The target was a bacterial polyketide cyclase: MVQRVDVKVRSDAPPERVYRLAADVSTWPEWSPVLRYEVEREGDANGVGEVRVFHNKGRKVPTREEVVELTPNRRVGYVLLSGLAIRDYRAFIDLAPDGGGTTIRWHSSFEPKVPGTGWFYRRVLRSVIARYAEGLAARAASGN

The starting antibody Fv, numbered sequentially along each chain, was: VH: QITLKESGPTLVKPTQTLTLTCTFSGFSLDDVLTLDSWIRQPPGKALEWLASIYWNDDKDYNPSLKSRLTVTKDTSKNQVVLTMTNMDPVDTATYYCARVNVYGRLYWGQGTLVTVSS VL: DIQMTQSPSSLSTSVGDRVTITCRASQDIGNDLAWYQQKPGKAPKLLIYDGTGLKSGVASRFSGSGSGTDFTFTISSLQPEDVATYFCQQVYSDVFTFGQGTKLEIK

Backbone model:
């Protein structure tokens, strides 16, 4: 059964600033629960195809994610390759102008690998994505 | 095997604060991604969810009871603690803790009966 | 909060009979419903997940059906060990809620 997460957060920062942070993996430890990262595979000239390994606070098993879409100032799209008992995980960070700032819509879909665990991963991933979205919004607005 | 054990007082006077501890034992090293919950059941009545705490210290509370509840976690002791203020005889119930782990497995404690009376 | 209305509140029937218990949600919850068995003095045991899915190790005489707001739990042929209280639970919202329970007895 397909599960969906959809989180919206507003930042006072313009979409260009938010996008620069979201699209650049080296910034993620500054604004998210990511403690450290490695780039397992470099992306193409536009950055698509980059595979990142994230080591997150409170997790022993790293997650591997692949960038599958980059639309400047509008969208970062990625998929999960491994690290959770879920399959077909696809996520988008959508940015829309909002009165001089940005509405960040961070949303995803997936199915559980273990039957009956969809609700658990929906709640867990909503919590994770909310922290990521809030961190991104705040870091972008801080002007640093 | 994995077990959950609720501990705390079995008798509490009205207006007192209840503190219950859920202790986890036998847990795998890979179980850090968890959602832990407190649920109560008054004698002969339906289960009522009280609060949940995530591995990352995020918390959810039953809105009707939120002002009376605090849930915390001590990972060094493998414990989750529930505090419920201003206890009343209607709060007499069996209190359970439960965990869902990274593999989606659901575990329940045996429960502990808490009686609130003068 | 999503209210779960379960019926009947109690049921007394014979070994071998078909048992049917219903739960109605106050709003559409898709398939985000579980069925539990609880014996006296014990924690609930999960039987059915996602409205219709039988948990591994649970006897095939237990089944669940329905989606949206109306859900049915069935024991195809009642056995003596099935004497218990049965509950539904919605897991759609962050505020988990449970049916009132059905106490099942054998005549």
């Amino acid at each position: 059964m397909v599960q969906r997460v959809d989180v919206k957060v507003r930042s006072d920062a313009p979409p260009e600033r938010v996008y620069r942070l979201a699209a650049d993996v080296s910034t993620w430890p500054e604004w998210s629960p990511v403690l450290r990262y490695e780039v397992e595979r470099e992306g193409d000239a536009n950055g698509v195809g980059e595979v990142r390994v994230f080591h997150n606070k409170g997790r022993k098993v790293p997650t591997r994610e692949e960038v599958v879409e980059l639309t400047p100032n509008r969208r970062v799209g990625y998929v999960l390759l491994s690290g959770l008992a879920i399959r077909d995980y696809r996520a988008f960070i959508d940015l829309a102008p909002d009165g001089g700032g940005t509405t960040i819509r961070w949303h995803s879909s997936f199915e559980p690998k273990v039957p009956g665990t969809g609700w658990f991963y929906r709640r867990v991933l909503r919590s994770v994505i909310a922290r990521y979205a809030e961190g991104l919004a705040a870091r972008a607005a801080s002007g640093n | 095997q994995i077990t959950l054990k609720e501990s705390g007082p079995t008798l509490v006077k009205p207006t007192q604060t209840l503190t219950l501890t859920c202790t986890f034992s036998g847990f795998s090293l890979d179980d850090v991604l968890t959602l832990d919950s407190w649920i109560r059941q008054p004698p002969g009545k339906a289960l009522e969810w009280l609060a949940s705490i995530y591995w990352n210290d995020d918390k959810d509370y039953n809105p009707s009871l939120k002002s009376r509840l605090t849930v915390t976690k001590d990972t060094s002791k493998n414990q989750v603690v529930l505090t419920m203020t201003n206890m009343d005889p209607v709060d007499t119930a069996t209190y359970y803790c439960a965990r869902v782990n990274v593999y989606g497995r659901l575990y329940w404690g045996q429960g502990t009966l808490v009686t609130v009376s003068s | 909060d999503i209210q779960m209305t379960q019926s009947p509140s109690s049921l007394s029937t014979s070994v071998g009979d078909r048992v049917t218990i219903t739960c109605r949600a106050s709003q559409d919850i898709g398939n985000d419903l579980a069925w539990y068995q609880q014996k006296p003095g014990k924690a609930p045991k999960l039987l059915i997940y996602d409205g219709t899915g039988l948990k591994s190790g649970v006897a095939s005489r237990f089944s669940g059906s329905g989606s949206g707001t109306d859900f049915t739990f069935t024991i195809s042929s009642l056995q003596p060990e099935d004497v218990a209280t049965y509950f539904c639970q919605q897991v759609y919202s962050d505020v988990f809620t449970f049916g009132q329970g059905t106490k099942l007895e054998i005549k």

Nothing was measured at the bench; every structure and every effect on binding was predicted by a model.

The first step swapped S to Y at heavy-chain position 52 and Y to V at light-chain position 49. The predicted verdict was a loss. Heavy-chain Y52 reached target R123, while light-chain V49 lay against target P115 and G116 as the tyrosine had. These contacts did not explain the loss, and the starting design remained the parent sequence.

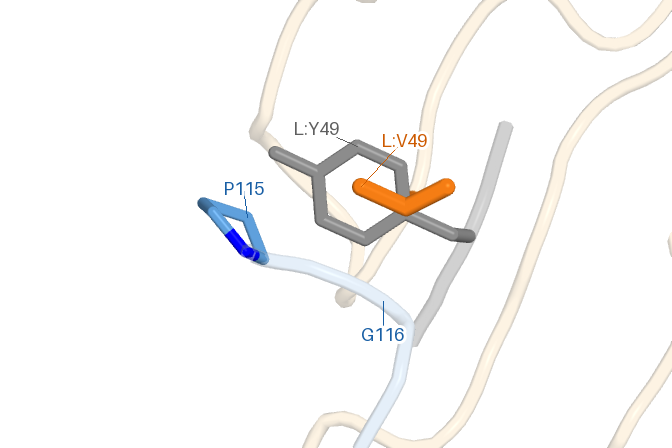
Y to V at light-chain position 49 beside target P115 and G116, with the old side chain gray, the new one orange and target residues blue. Only one of the repeated predictions is pictured each time, with dashes for its possible hydrogen bonds; the text follows the consensus of the predictions, so the two can differ.

Swapping G to T at heavy-chain position 104 and V to I at light-chain position 91 was predicted to disfavor binding. Light-chain I91 preserved the packing against target W119 and the backbone hydrogen bond to target R122. Heavy-chain T104 lost glycine's faint touch on target T117, and heavy-chain V102 lost its backbone hydrogen bond to target Y121. CDR-H3 may have needed glycine's flexibility.

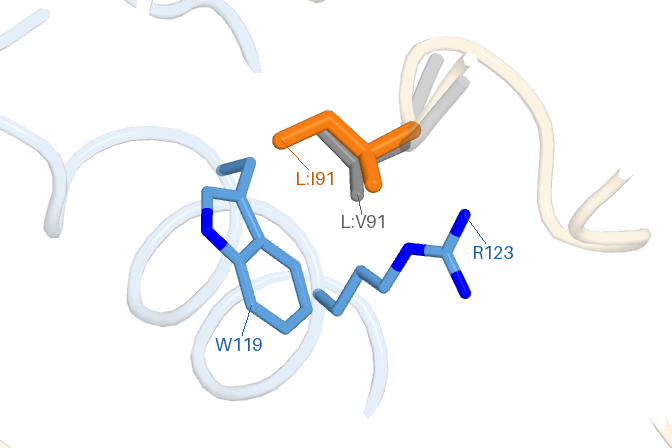
V to I at light-chain position 91, with target W119 and R123.

With L to I at heavy-chain position 29 and V to Q at heavy-chain position 100, binding was expected to be comparable. The first swap removed a backbone hydrogen bond to target K60. Glutamine, though polar, rested against target W119 and F120 as valine had. Neither swap was kept.

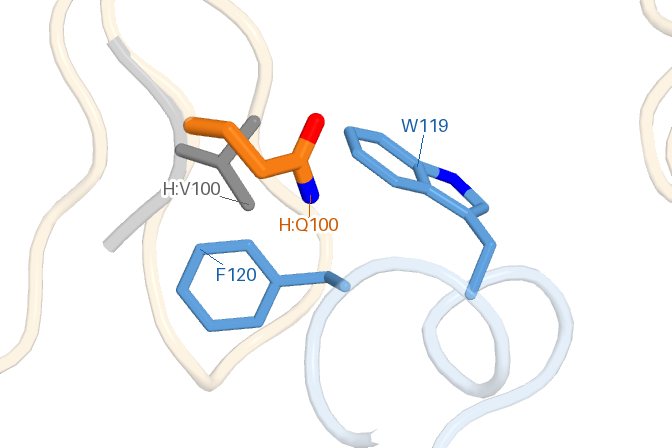
V to Q at heavy-chain position 100, with target W119 and F120.

Next came V to I at heavy-chain position 100 and Y to S at light-chain position 49. The computed verdict was neutral, leaving the parent sequence unchanged. Isoleucine still met target W119 and F120, whereas serine only grazed target P115 and G116, suggesting that the tyrosine's packing there was dispensable.

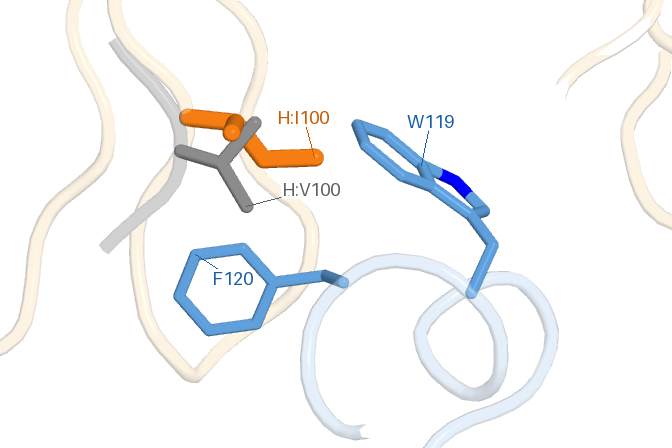
V to I at heavy-chain position 100, with target W119 and F120.

Together, L to Y at heavy-chain position 29 and D to G at light-chain position 32 strongly disfavored predicted binding. Tyrosine gave up the backbone hydrogen bond to target K60, and glycine erased a salt bridge to target R122. Heavy-chain N56 also let go of target S127 and R131. Since the K60 bond had been lost harmlessly before, the missing carboxylate seemed the likelier cause.

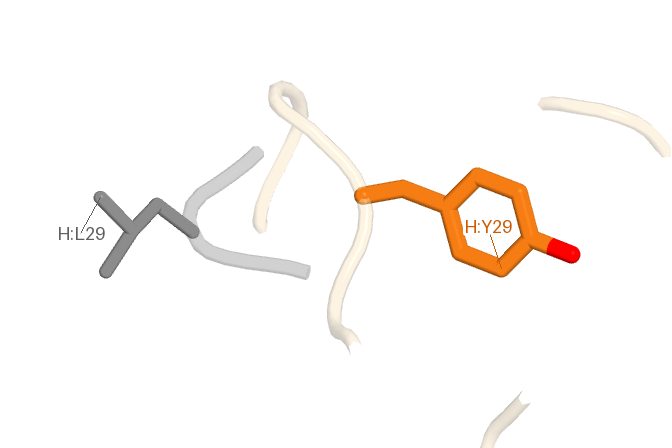
L to Y at heavy-chain position 29, with the old binder overlaid on the new pose and no target residue near enough to draw.

When L to Y at heavy-chain position 29 was paired with L to M at heavy-chain position 35, binding was expected to be better. Tyrosine again made no lasting contact, and methionine took over leucine's packing against target W119 and F120. Heavy-chain V102 traded its backbone hydrogen bond for packing against target F120 and Y121. Flexible methionine may have fitted the aromatic rings better, though neither swap was tested alone. This variant became the parent sequence.

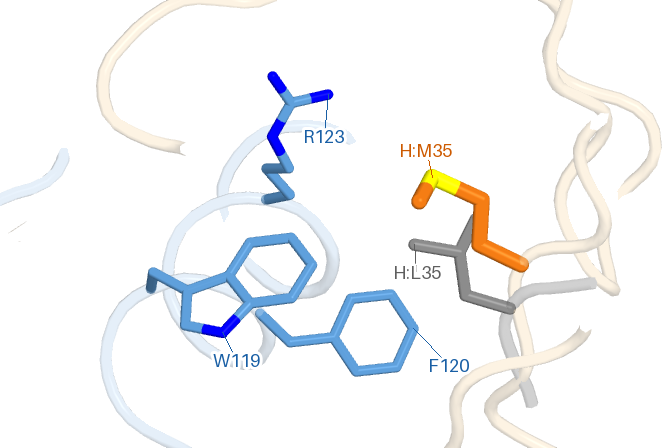
L to M at heavy-chain position 35, with target W119, F120 and R123.

The next step swapped L to Q at heavy-chain position 33 and W to P at heavy-chain position 55. The modelled verdict was a loss. Glutamine replaced packing against target R59 and V124 with a hydrogen bond to the backbone of target G58. Tryptophan had covered target V124 and V128, but proline merely brushed V124. Uncovering these hydrophobic helix residues probably cost more than the new bond returned.

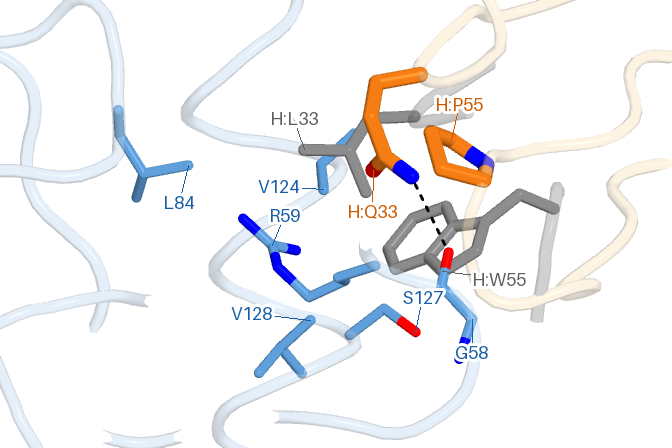
L to Q at heavy-chain position 33 and W to P at 55, with target G58, R59, V124 and V128.

Swapping W to V at heavy-chain position 55 and D to N at heavy-chain position 58 was predicted to disfavor binding sharply. Valine met target G58 instead of V124 and V128. Asparagine kept the hydrogen bond to target S127 but reduced the salt bridge with target R131 to a hydrogen bond. Removal of the large indole ring, shared with the previous step, was a plausible cause.

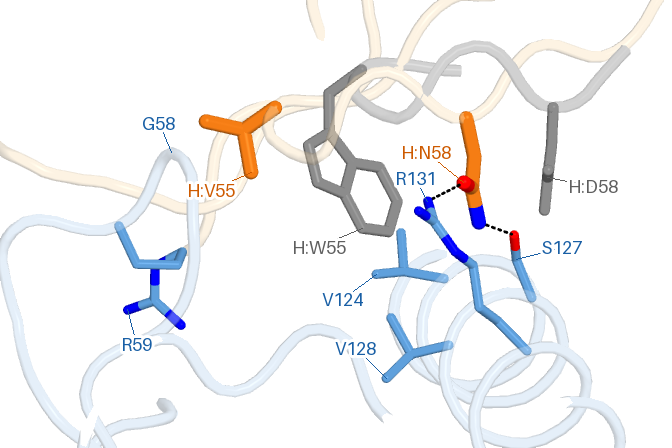
W to V at heavy-chain position 55 and D to N at 58, with target G58, V124, S127, V128 and R131.

With Y to V at heavy-chain position 103 and D to P at light-chain position 50, binding was expected to be far poorer. Valine, like tyrosine, only skimmed target V114 and T117. Proline leaned on target W119 but could not supply aspartate's hydrogen bond to the backbone of target G116, and its rigid ring may have strained CDR-L2.

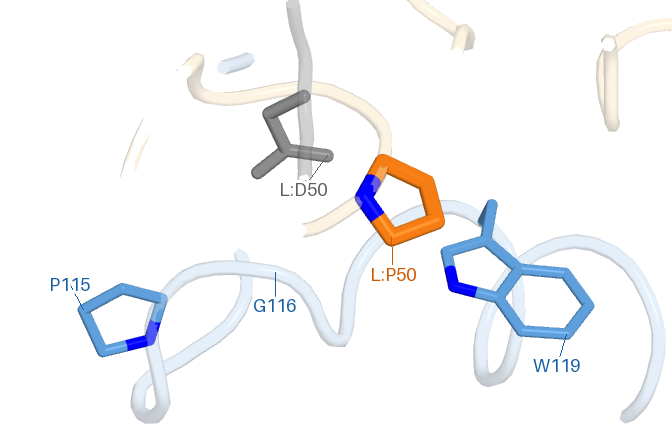
D to P at light-chain position 50, with target P115, G116 and W119.

Then came N to R at heavy-chain position 56 and N to Y at heavy-chain position 101. The predicted verdict was a loss. Heavy-chain N56 had hydrogen-bonded to target S127 and R131. Arginine lost those bonds and brought a positive charge close to R131, probably repelling it. Heavy-chain position 101 stayed in marginal contact with target F120.

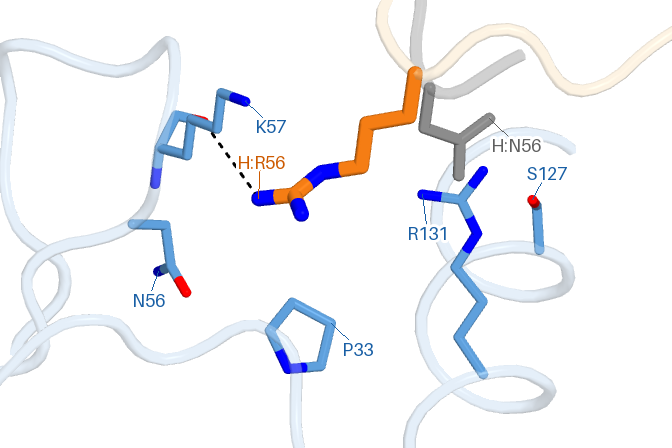
N to R at heavy-chain position 56, with target residues including K57, S127 and R131.

Combining N to E at heavy-chain position 56 with D to L at heavy-chain position 58 disfavored modelled binding. Glutamate took over the salt bridge to target R131, while leucine simply lay against target S127 and R131. Both hydrogen bonds to S127 disappeared, suggesting that a matching charge alone could not replace this polar network.

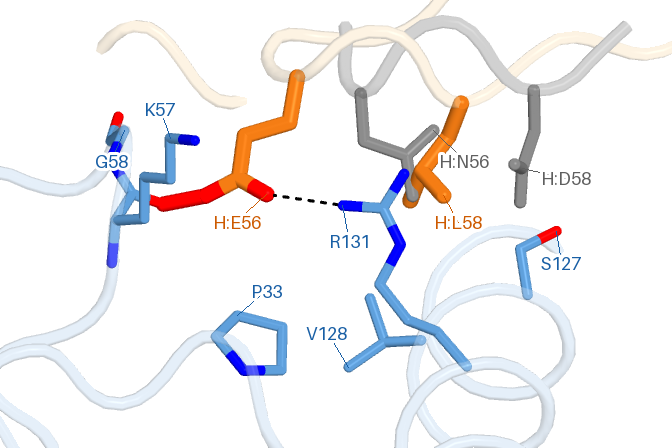
N to E at heavy-chain position 56 and D to L at 58, with target S127, V128 and R131.

With D to E at heavy-chain position 57 and Y to E at light-chain position 49, much poorer binding was expected. Heavy-chain E57 lost a glancing contact with target R131, and neighboring heavy-chain N56 lost its hydrogen bond to target S127. Light-chain E49 kept target G116 but left P115. Because serine had been tolerated there, the added charge or the disturbed CDR-H2 seemed likelier causes than the missing ring.

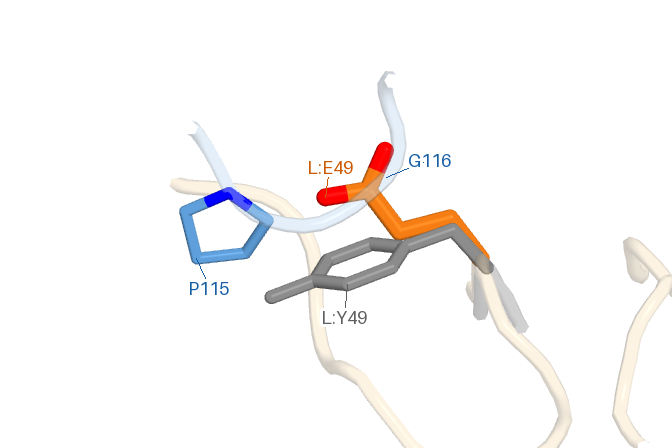
Y to E at light-chain position 49, with target P115 and G116.

Another step swapped G to L at heavy-chain position 104 and D to T at light-chain position 50. The computed verdict was a large loss. Leucine reached target G116 and W119, where glycine had only grazed target T117, but threonine dropped the hydrogen bond to the G116 backbone. As earlier steps had suggested, that bond, the glycine or both probably mattered more than extra packing.

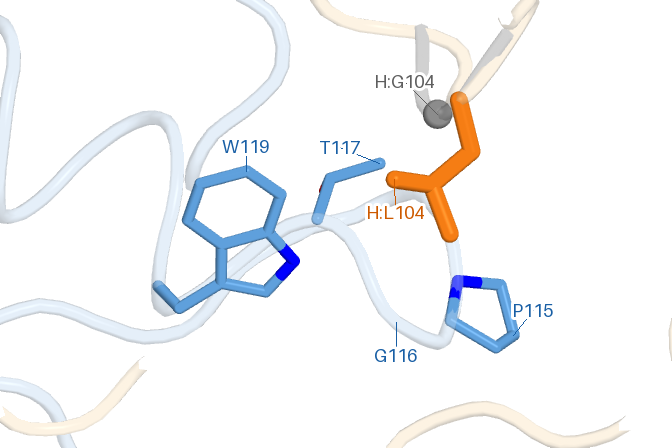
G to L at heavy-chain position 104, with target P115, G116, T117 and W119.

Swapping Y to L at heavy-chain position 54 and V to E at heavy-chain position 102 was predicted to favor binding. Leucine settled against target R123, which tyrosine had scarcely reached in the parent sequence. Glutamate retained valine's packing against target F120 and Y121, adding a salt bridge to target R59 and a hydrogen bond to Y121. Its carbon stem and charged tip plausibly suited this aromatic and basic patch, although the two swaps' contributions were not separated. Both entered the parent sequence.

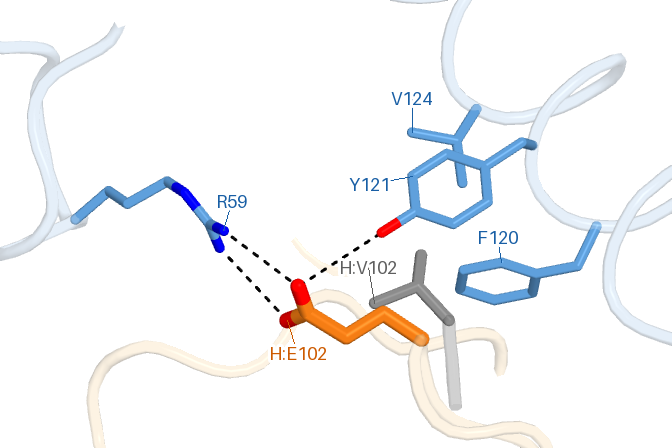
V to E at heavy-chain position 102, with target R59, F120, Y121 and V124.

With D to I at heavy-chain position 31 and T to R at heavy-chain position 34, binding was expected to be similar. Isoleucine lost aspartate's hydrogen bonds to target R59 and K60, while arginine, like threonine, hardly met target F120. Those loop bonds apparently contributed little. The parent sequence stood.

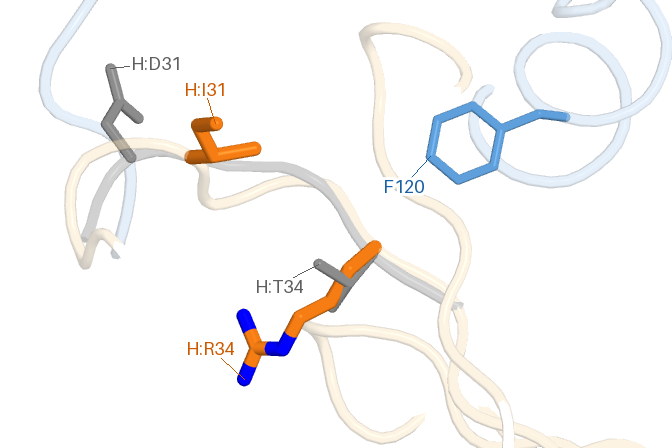
D to I at heavy-chain position 31 and T to R at 34, with target F120 and the old binder overlaid on the new pose.

Next were M to I at heavy-chain position 35 and D to F at heavy-chain position 58. The predicted verdict was neutral, and neither was kept. Isoleucine held target F120 and R123 but exchanged W119 for V124. Phenylalanine rested on target S127, giving up the hydrogen bond there and the salt bridge to target R131. Either those bonds were dispensable or new packing offset them.

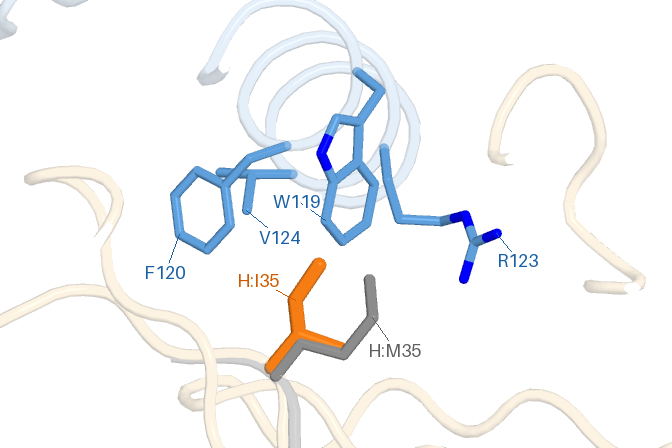
M to I at heavy-chain position 35, with target W119, F120, R123 and V124.

Swapping T to M at heavy-chain position 34 and Y to E at light-chain position 92 had a neutral influence on predicted binding, and neither was carried forward. Methionine stayed at the fringe of target F120. Glutamate kept the hydrogen bond to target R122, a backbone contact that presumably depended little on the side chain.

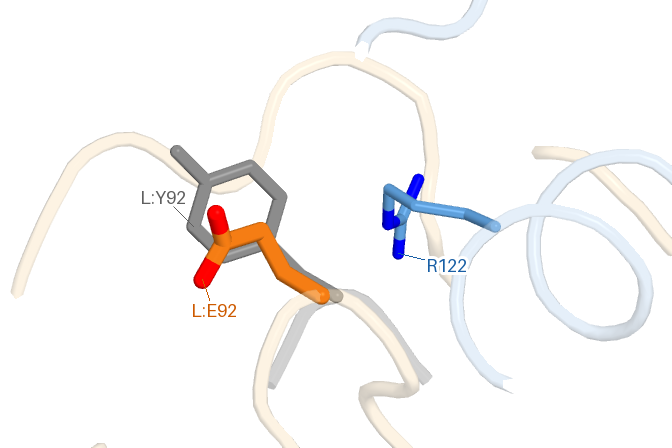
Y to E at light-chain position 92, with target R122.

The best design overall carried four heavy-chain swaps: L to Y at position 29, L to M at position 35, Y to L at position 54 and V to E at position 102. It was predicted to bind far better than the start, with a confidently modelled interface. Its sequence was: VH: QITLKESGPTLVKPTQTLTLTCTFSGFSYDDVLTMDSWIRQPPGKALEWLASILWNDDKDYNPSLKSRLTVTKDTSKNQVVLTMTNMDPVDTATYYCARVNEYGRLYWGQGTLVTVSS VL: DIQMTQSPSSLSTSVGDRVTITCRASQDIGNDLAWYQQKPGKAPKLLIYDGTGLKSGVASRFSGSGSGTDFTFTISSLQPEDVATYFCQQVYSDVFTFGQGTKLEIK

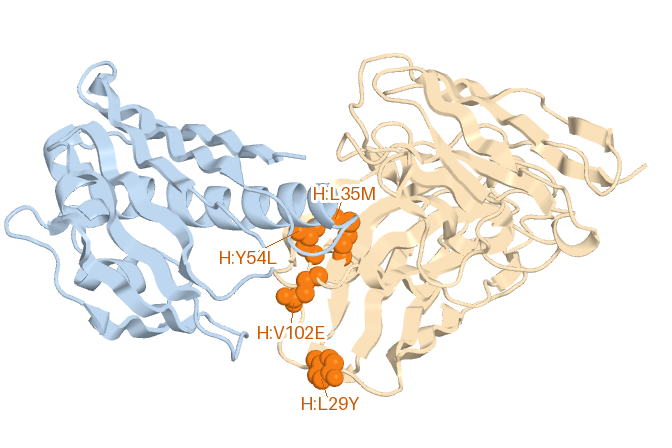
The whole final complex, with the target pale blue, the binder pale orange and side chains differing from the start as orange spheres.

The predictions favored a binder that covered the target's helical W119, F120, V124 and V128 with largely nonpolar side chains: heavy-chain L33, M35, W55 and V100, and light-chain V91 and F96. Heavy-chain position 100 also accepted I or Q, and heavy-chain L54 lay against target R123. Around this core, acidic residues met the target's arginines: heavy-chain E102 paired with R59, light-chain D32 with R122, heavy-chain D60 with R123, and light-chain D94 with R123 and R126. Short polar side chains suited heavy-chain position 56, facing target S127 and R131, and light-chain position 50, facing the target G116 backbone. Heavy-chain positions 31, 34 and 58 and light-chain position 92 appeared more forgiving.

Although paired swaps left individual blame uncertain, the predictions argued against shrinking heavy-chain W55, enlarging heavy-chain G104, removing the carboxylate of light-chain D32 or D50, putting an acid at light-chain position 49, or placing a positive charge beside target R131.